Side-chain substitutions in a minibinder against a Chloroflexota protein

The target was a virulence factor domain-containing protein from Chloroflexota, or possibly one domain of it: MAEYQVTYWMNIPSMVSAREGRRDRAKAELSERFQLAIDEAAMRAGLIGTDAYLEQWRRDEWQAREGTPGDVAAAVAAELEAEYTPERLARLLREIR

The starting design was a minibinder of 85 residues: SLRMIRRLRTLIRETKVALKIVGGQIAGFNARFDEVEAQGPSRENNAELDAIVKTLEQLEALYHRLQQYLRLVKKKLRREIAASQ

Co-folded model of the target and the binder:
Amino acid sequence: MAEYQVTYWMNIPSMVSAREGRRDRAKAELSERFQLAIDEAAMRAGLIGTDAYLEQWRRDEWQAREGTPGDVAAAVAAELEAEYTPERLARLLREIR
Amino acid sequence: SLRMIRRLRTLIRETKVALKIVGGQIAGFNARFDEVEAQGPSRENNAELDAIVKTLEQLEALYHRLQQYLRLVKKKLRREIAASQ
């Protein structure tokens, strides 16, 4: 049984990490639109060039999920891609002032 | 402004140095992991392997954050240069 963890910048997901034991690891980066949304959010918030930008990176607690790390990372990433529609990302960006 | 451009270039240099330092730390802990693993299982060795894994996870998260920061500072620098022309 693998464990997975989602990495966010503020409330925008960026990457899924998965692990099993000490050495079996996998990562799945979300598609480019997430990185672009994070870039825009950081620019709107005025955080570029400050420690505050680095402080906005956060990771969820590790969660158990059946499958290999590679399959789990891919599956969770696909679920996040579906959950965070372009419309939802646009809404998150509008909330930054 | 020229002051903002100079500041962004300084941040890029400093972030690259930090990436090299953190990258070296990651390499060192991976090497130590291999050394301890080769000694075979024991309570002490298993505890040290677990501690190394936890440290590597923290360092790799820091490395990722610094990589994203570097990319974004470079992007902002390009915008500042374009706006000054």

The site spanned a helical patch of the target (D39, M43, Y53 and the nearby loop residues I48 and G49), a strand surface (M15, W57, R59), and a basic region around the loop bearing R22 and R23. The binder's second helix ran across all three, while its first helix reached target G49, R22 and R23.

All structures and effects on binding described here were computed, not measured in a laboratory. Each step altered the best design so far, called the incumbent, and was compared with it.

The first step combined A61F and K75H in the second helix. A61 had touched target R59, while K75 had formed a salt bridge with target D39 and rested on M43. The result was a predicted gain, and both substitutions were carried forward. F61 spread over target W57, R58 and R59, H75 hydrogen-bonded to D39 while staying on M43, and binder R79 paired with target E40. The ring probably covered strand surface beyond alanine's reach, although this step alone could not apportion the credit.

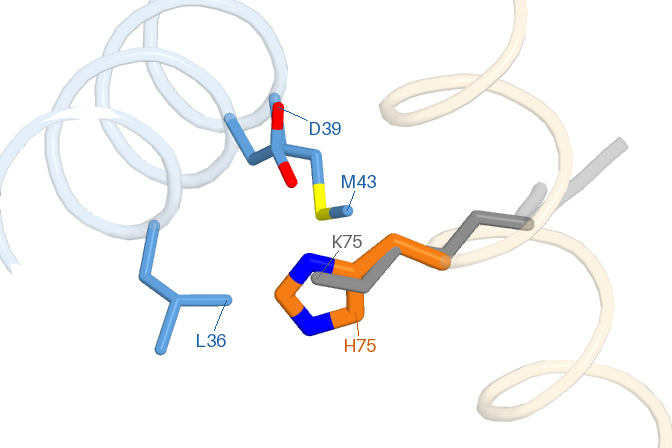
K75H beside target L36, D39 and M43, with the old side chain gray, the new one orange and target residues blue. Throughout, dashed lines are the polar contacts of just the one model drawn; the discussion ignores those that don't recur across predictions.

Next came Q68L and R71Y, replacing residues that lay against target W57 and Q35, respectively. Together they brought a predicted loss and were set aside. L68 touched target Q35, I38 and W57, and Y71 stayed on Q35. Farther along the helix, however, binder E57 lost its bonds to target R25 and R59, and binder F61 left R58. The extra local packing may have come at the expense of the fit along the strands.

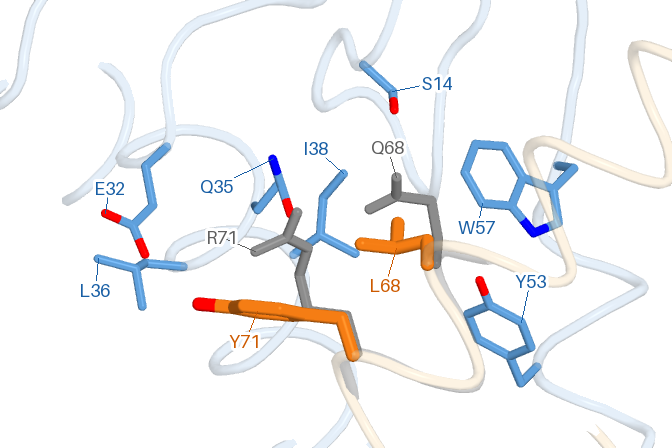
Q68L and R71Y with target residues including Q35, I38 and W57.

Y69F removed the hydroxyl from a tyrosine that hydrogen-bonded to the backbone of target G49 and leaned on Y53. Predicted binding was essentially unchanged, so the tyrosine stayed. F69 lay against target G49, Y53 and L54, suggesting that nonpolar contact could make up for the hydrogen bond.

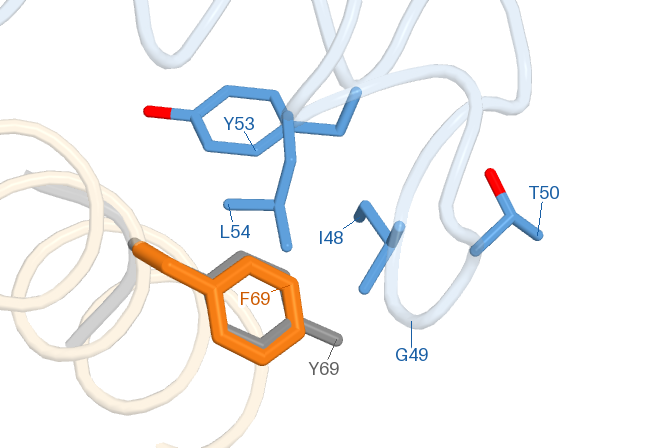
Y69F near target G49, Y53 and L54.

N46K and V53Q altered two neighbors of target R22, which N46 held through a backbone hydrogen bond and V53 through packing. Neither gain nor loss was predicted, and the incumbent stood. K46 placed a positive charge near R22, Q53 only grazed target R25, and binder L49 lost contact with R22. That such unfavorable-looking changes were tolerated suggested a forgiving part of the interface.

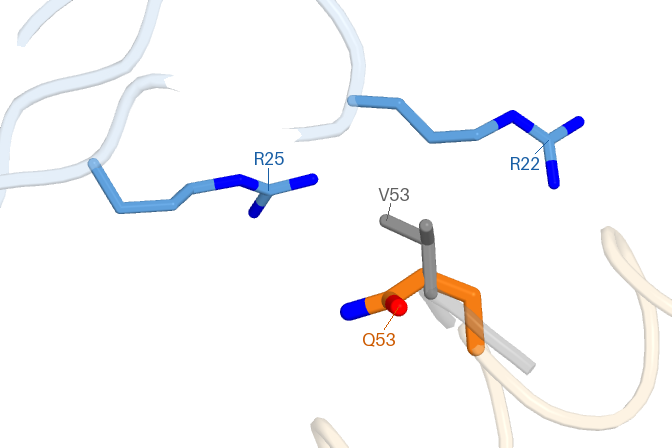
V53Q beside target R22 and R25.

L2K changed a residue at the start of the first helix that had no lasting contact with the target. The prediction held level, and the substitution was not kept. The lysine also stayed clear of the target, which probably explained the indifference.

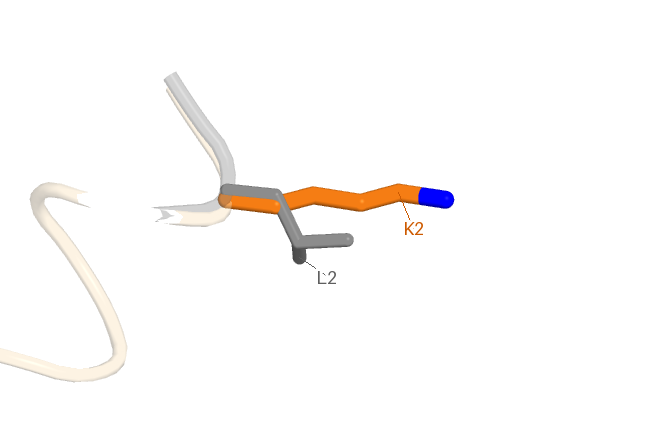
L2K, with no target residue near enough to be drawn.

Q68I put a branched hydrocarbon in place of the glutamine lying on target W57. A predicted loss followed. I68 touched target Q35 as well as W57, but binder E57 again lost its backbone hydrogen bond to target R59, and binder F61 again left R58. With the position now isolated, it seemed that a bulky aliphatic side chain here disturbed the seating of the helix on the strands.

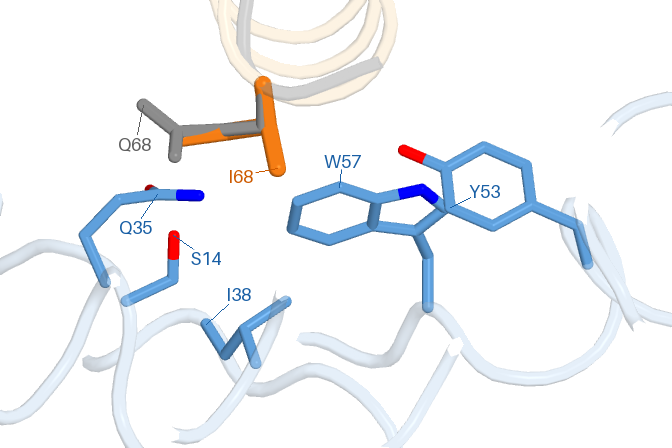
Q68I among target Q35, I38, Y53 and W57.

In K76F, an aromatic ring replaced a lysine that rested on target M43 and I48. This made no appreciable difference to predicted binding, and K76 remained. The phenylalanine touched the same residues, so the hydrocarbon stem of lysine had perhaps already supplied what that surface could use.

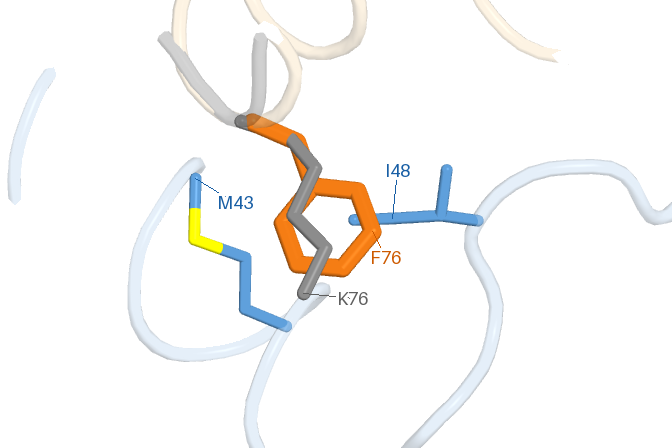
K76F next to target M43 and I48.

The following step paired N46D with Y69H. N46 had its backbone hydrogen bond with target R22, and Y69 engaged target G49 and Y53. The variant was predicted to match the incumbent and was not adopted. D46 added a salt bridge to R22, to no evident benefit, while H69 reproduced both the hydrogen bond and the packing of tyrosine. A smaller polar ring was apparently adequate there.

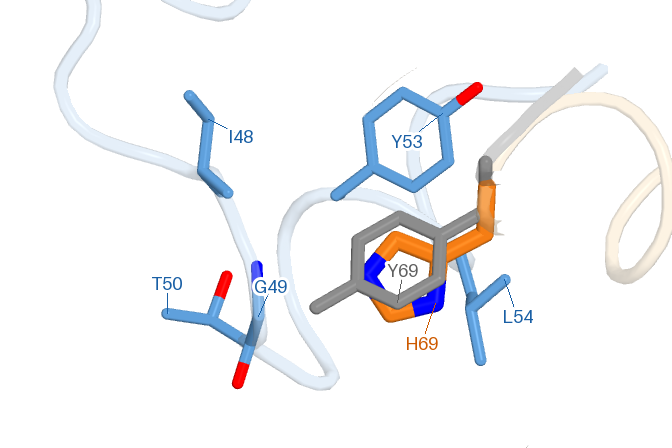
Y69H near target G49, T50 and Y53.

H64K exchanged a histidine lying on target M15 and W57 for a flexible, charged chain. The predicted loss was large. K64 kept M15 and formed a salt bridge with target E29, but it gave up W57, and binder H75 lost its hydrogen bond to target D39. The new ion pair was probably poor compensation for a ring against tryptophan, since charges at a protein surface are already well satisfied by water.

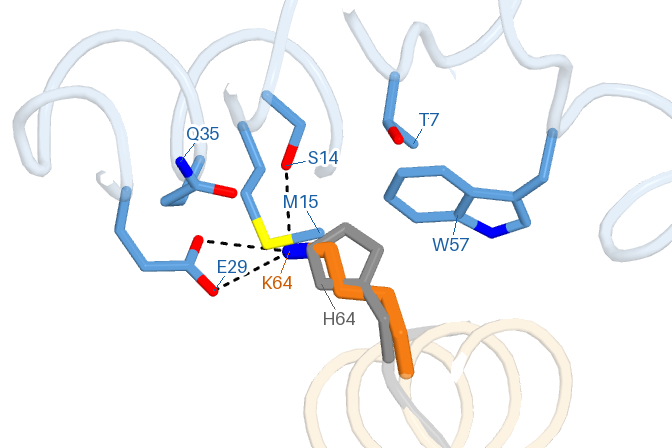
H64K with target M15, E29 and W57.

L72K introduced a charge where leucine nestled among target D39, A42, M43, I48 and Y53. It too produced a large predicted loss. K72 formed a salt bridge with D39 and touched I38, but no longer reached A42 or M43, and the hydrogen bond from binder H75 to D39 disappeared. The likely cost lay in stripping water from a charged group within a mostly nonpolar pocket that leucine had filled well.

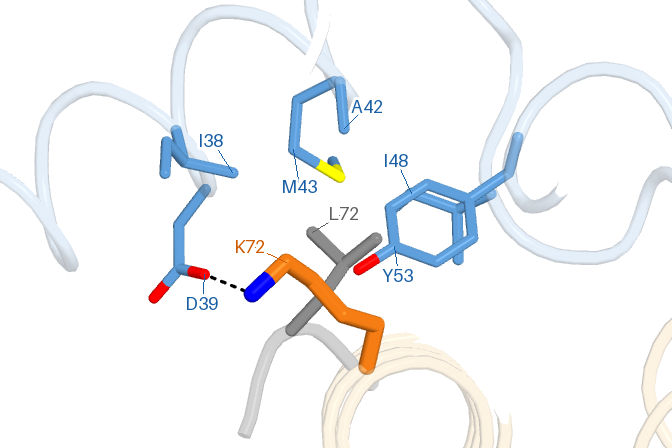
L72K amid target D39, A42, M43, I48 and Y53.

F61Q placed an amide where the ring had covered target W57, R58 and R59. The outcome was a large predicted loss, and F61 was retained. Q61 hydrogen-bonded to target T7 but kept only R59 of the former partners, while binder E57 and E60 lost their salt bridges to target R25 and K27. The broad ring seemed to support the neighboring polar contacts, which also argued that it had contributed in the first step.

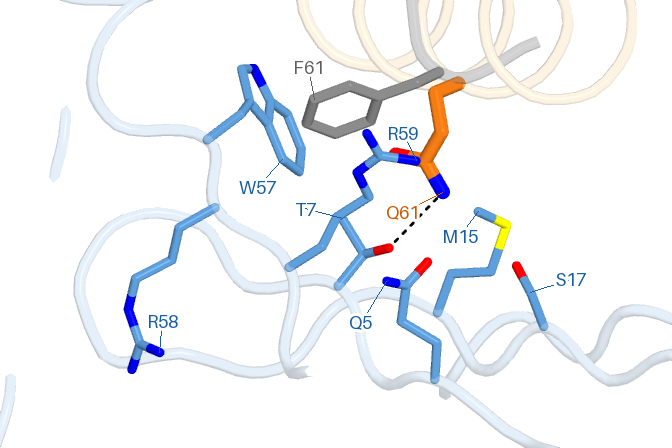
F61Q with target T7, W57, R58 and R59.

Q68L was then combined with Y69I. The glutamine had touched target W57, and the tyrosine target G49 and Y53. This pair suffered a large predicted loss. L68 and I69 stayed on W57 and Y53, but the hydrogen bond to G49 vanished, as did the links from binder E57 to target R25 and R59 and from binder F61 to R58. The pattern echoed the earlier aliphatic substitutions at position 68. Removing the ring at 69 may have added to the damage, though Y69I was never tested alone.

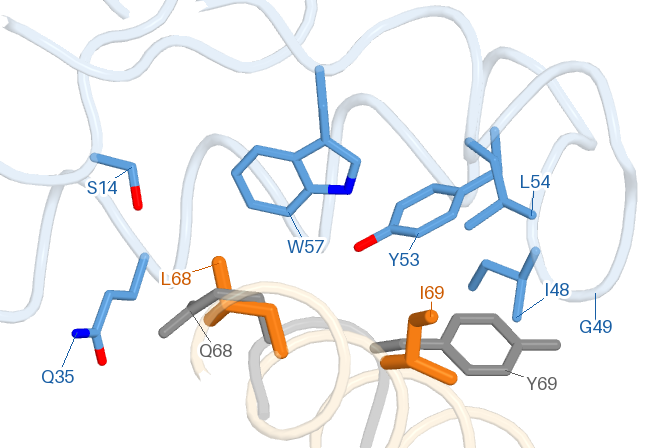
Q68L and Y69I near target Q35, G49, Y53 and W57.

R71H shortened a residue that, in the incumbent, simply leaned on target Q35. It yielded a predicted gain, and this variant became the incumbent. H71 kept Q35 and hydrogen-bonded to target D39, while binder Q68 gained a hydrogen bond to Q35 and binder F61 reached target T7. The compact ring probably suited the gap between binder and target helices better than the long arginine, letting its neighbors settle.

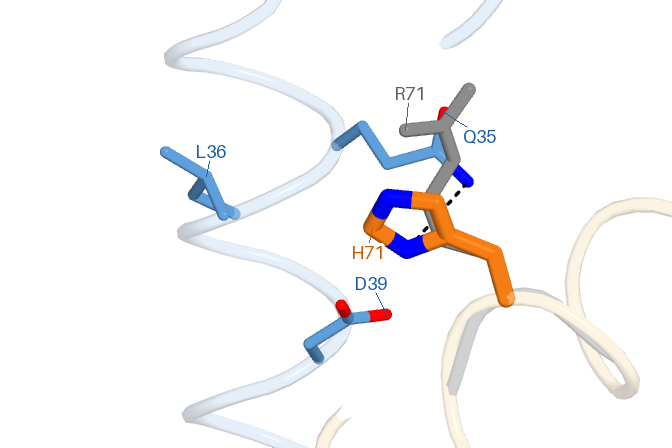
R71H beside target Q35, L36 and D39.

L8E and R65K changed one residue in each helix. L8 had only brushed target I48, and R65 had lain on target W57. The predicted effect was neutral, and neither was kept. E8 found no stable partner, while K65 stayed on W57. Binder R7 and Y69 lost their hydrogen bonds to target G49, but Y69 formed others with I48 and T50, so this loop seemed to accept more than one arrangement.

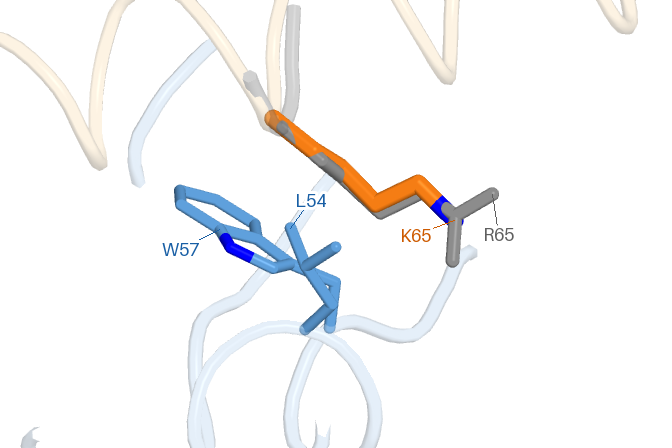
R65K next to target L54 and W57.

N46D was next tried alone, at the residue sharing a backbone hydrogen bond with target R22. Predicted binding stayed much as it was, leaving the incumbent in place. D46 preserved that bond and again added a salt bridge, while binder R7 lost its bond to target G49. An ion pair on a presumably exposed loop appeared to be worth little.

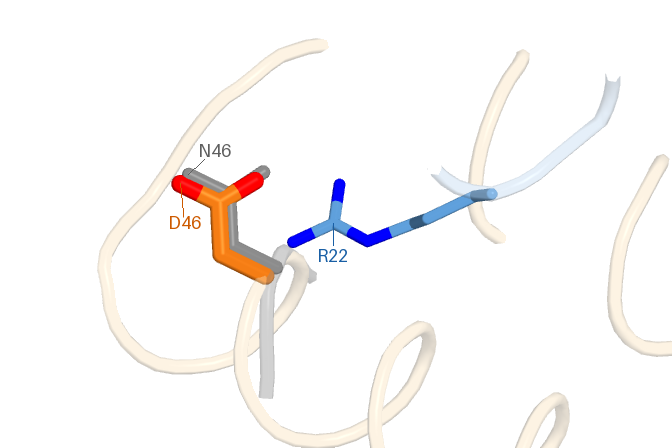
N46D beside target R22.

N46W put a much larger side chain at the same contact with target R22. Again no real change was predicted, and N46 stayed. The tryptophan lay against the arginine in place of the hydrogen bond. With lysine, aspartate and tryptophan all tolerated, the position seemed to exert little selection.

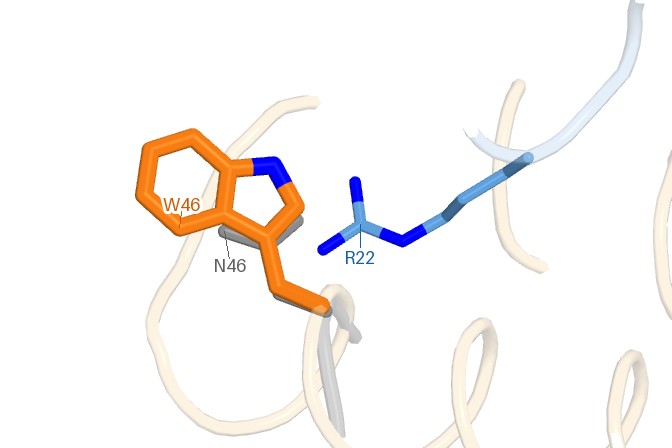
N46W beside target R22.

In the first helix, R7E reversed the charge of a residue bonded to the backbone of target G49, and F33Y added a hydroxyl to a ring lying on target R22 and R23. The pair came out even in the prediction and was not carried forward. E7 had no lasting contact, and Y33 kept both arginines. Binder E37 lost its salt bridge to R23 as binder N30 gained a hydrogen bond there, suggesting that these polar contacts were dispensable or interchangeable.

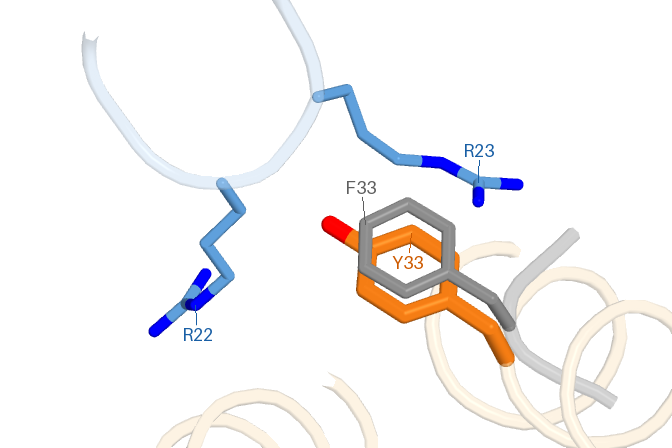
F33Y with target R22 and R23.

Q68T shortened the glutamine that now hydrogen-bonded to target Q35 and touched both Q35 and W57. There was no clear predicted gain or loss, and Q68 was retained. T68 kept only W57, and several polar links elsewhere lapsed, including that from binder E57 to target R59, so the contacts did not readily explain the tolerance. Unlike the leucine and isoleucine variants, this one left binder F61 on target R58. A small polar residue may have been easier to accommodate, although only threonine was tested alongside H71.

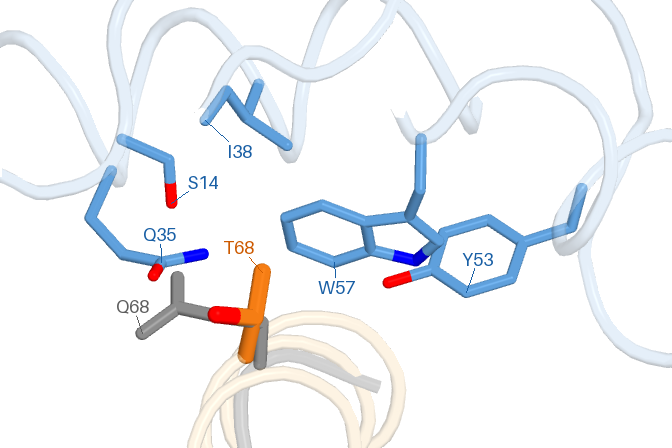
Q68T among target Q35, I38, Y53 and W57.

The best design overall carried A61F, R71H and K75H, and showed a large predicted gain over the start, with a confidently modelled interface: SLRMIRRLRTLIRETKVALKIVGGQIAGFNARFDEVEAQGPSRENNAELDAIVKTLEQLEFLYHRLQQYLHLVKHKLRREIAASQ

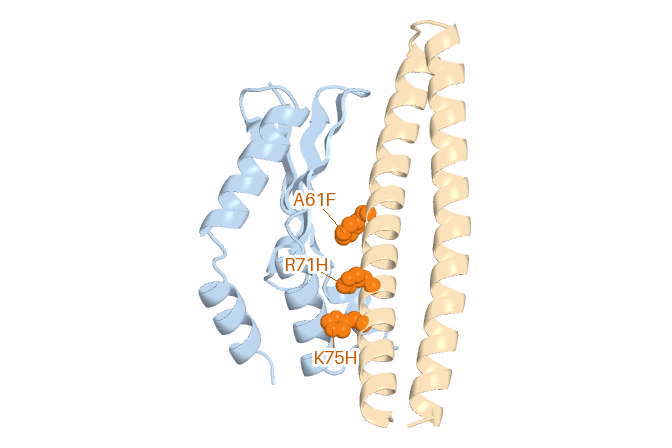
The final complex, with the target pale blue, the binder pale orange and the side chains that differ from the start as orange spheres.

The predictions favored a binder anchored through its second helix. On the target's strands they preferred rings against W57, namely phenylalanine at binder position 61 and histidine at 64. In the pocket lined by target A42, M43, I48 and Y53 they preferred leucine at 72, flanked by histidines at 71 and 75 that hydrogen-bonded to target D39, though the benefit of H75 was never isolated. Binder position 68 fared best with a polar residue, and 69 accepted tyrosine, phenylalanine or histidine.

The changes to avoid were lysine at 64 or 72, glutamine at 61 and bulky aliphatic residues at 68. Those tried in the first helix, at 65 and 76, and around target R22 mattered little. At the center of this site, predicted binding favored well-fitted packing over a new salt bridge or hydrogen bond obtained at its expense.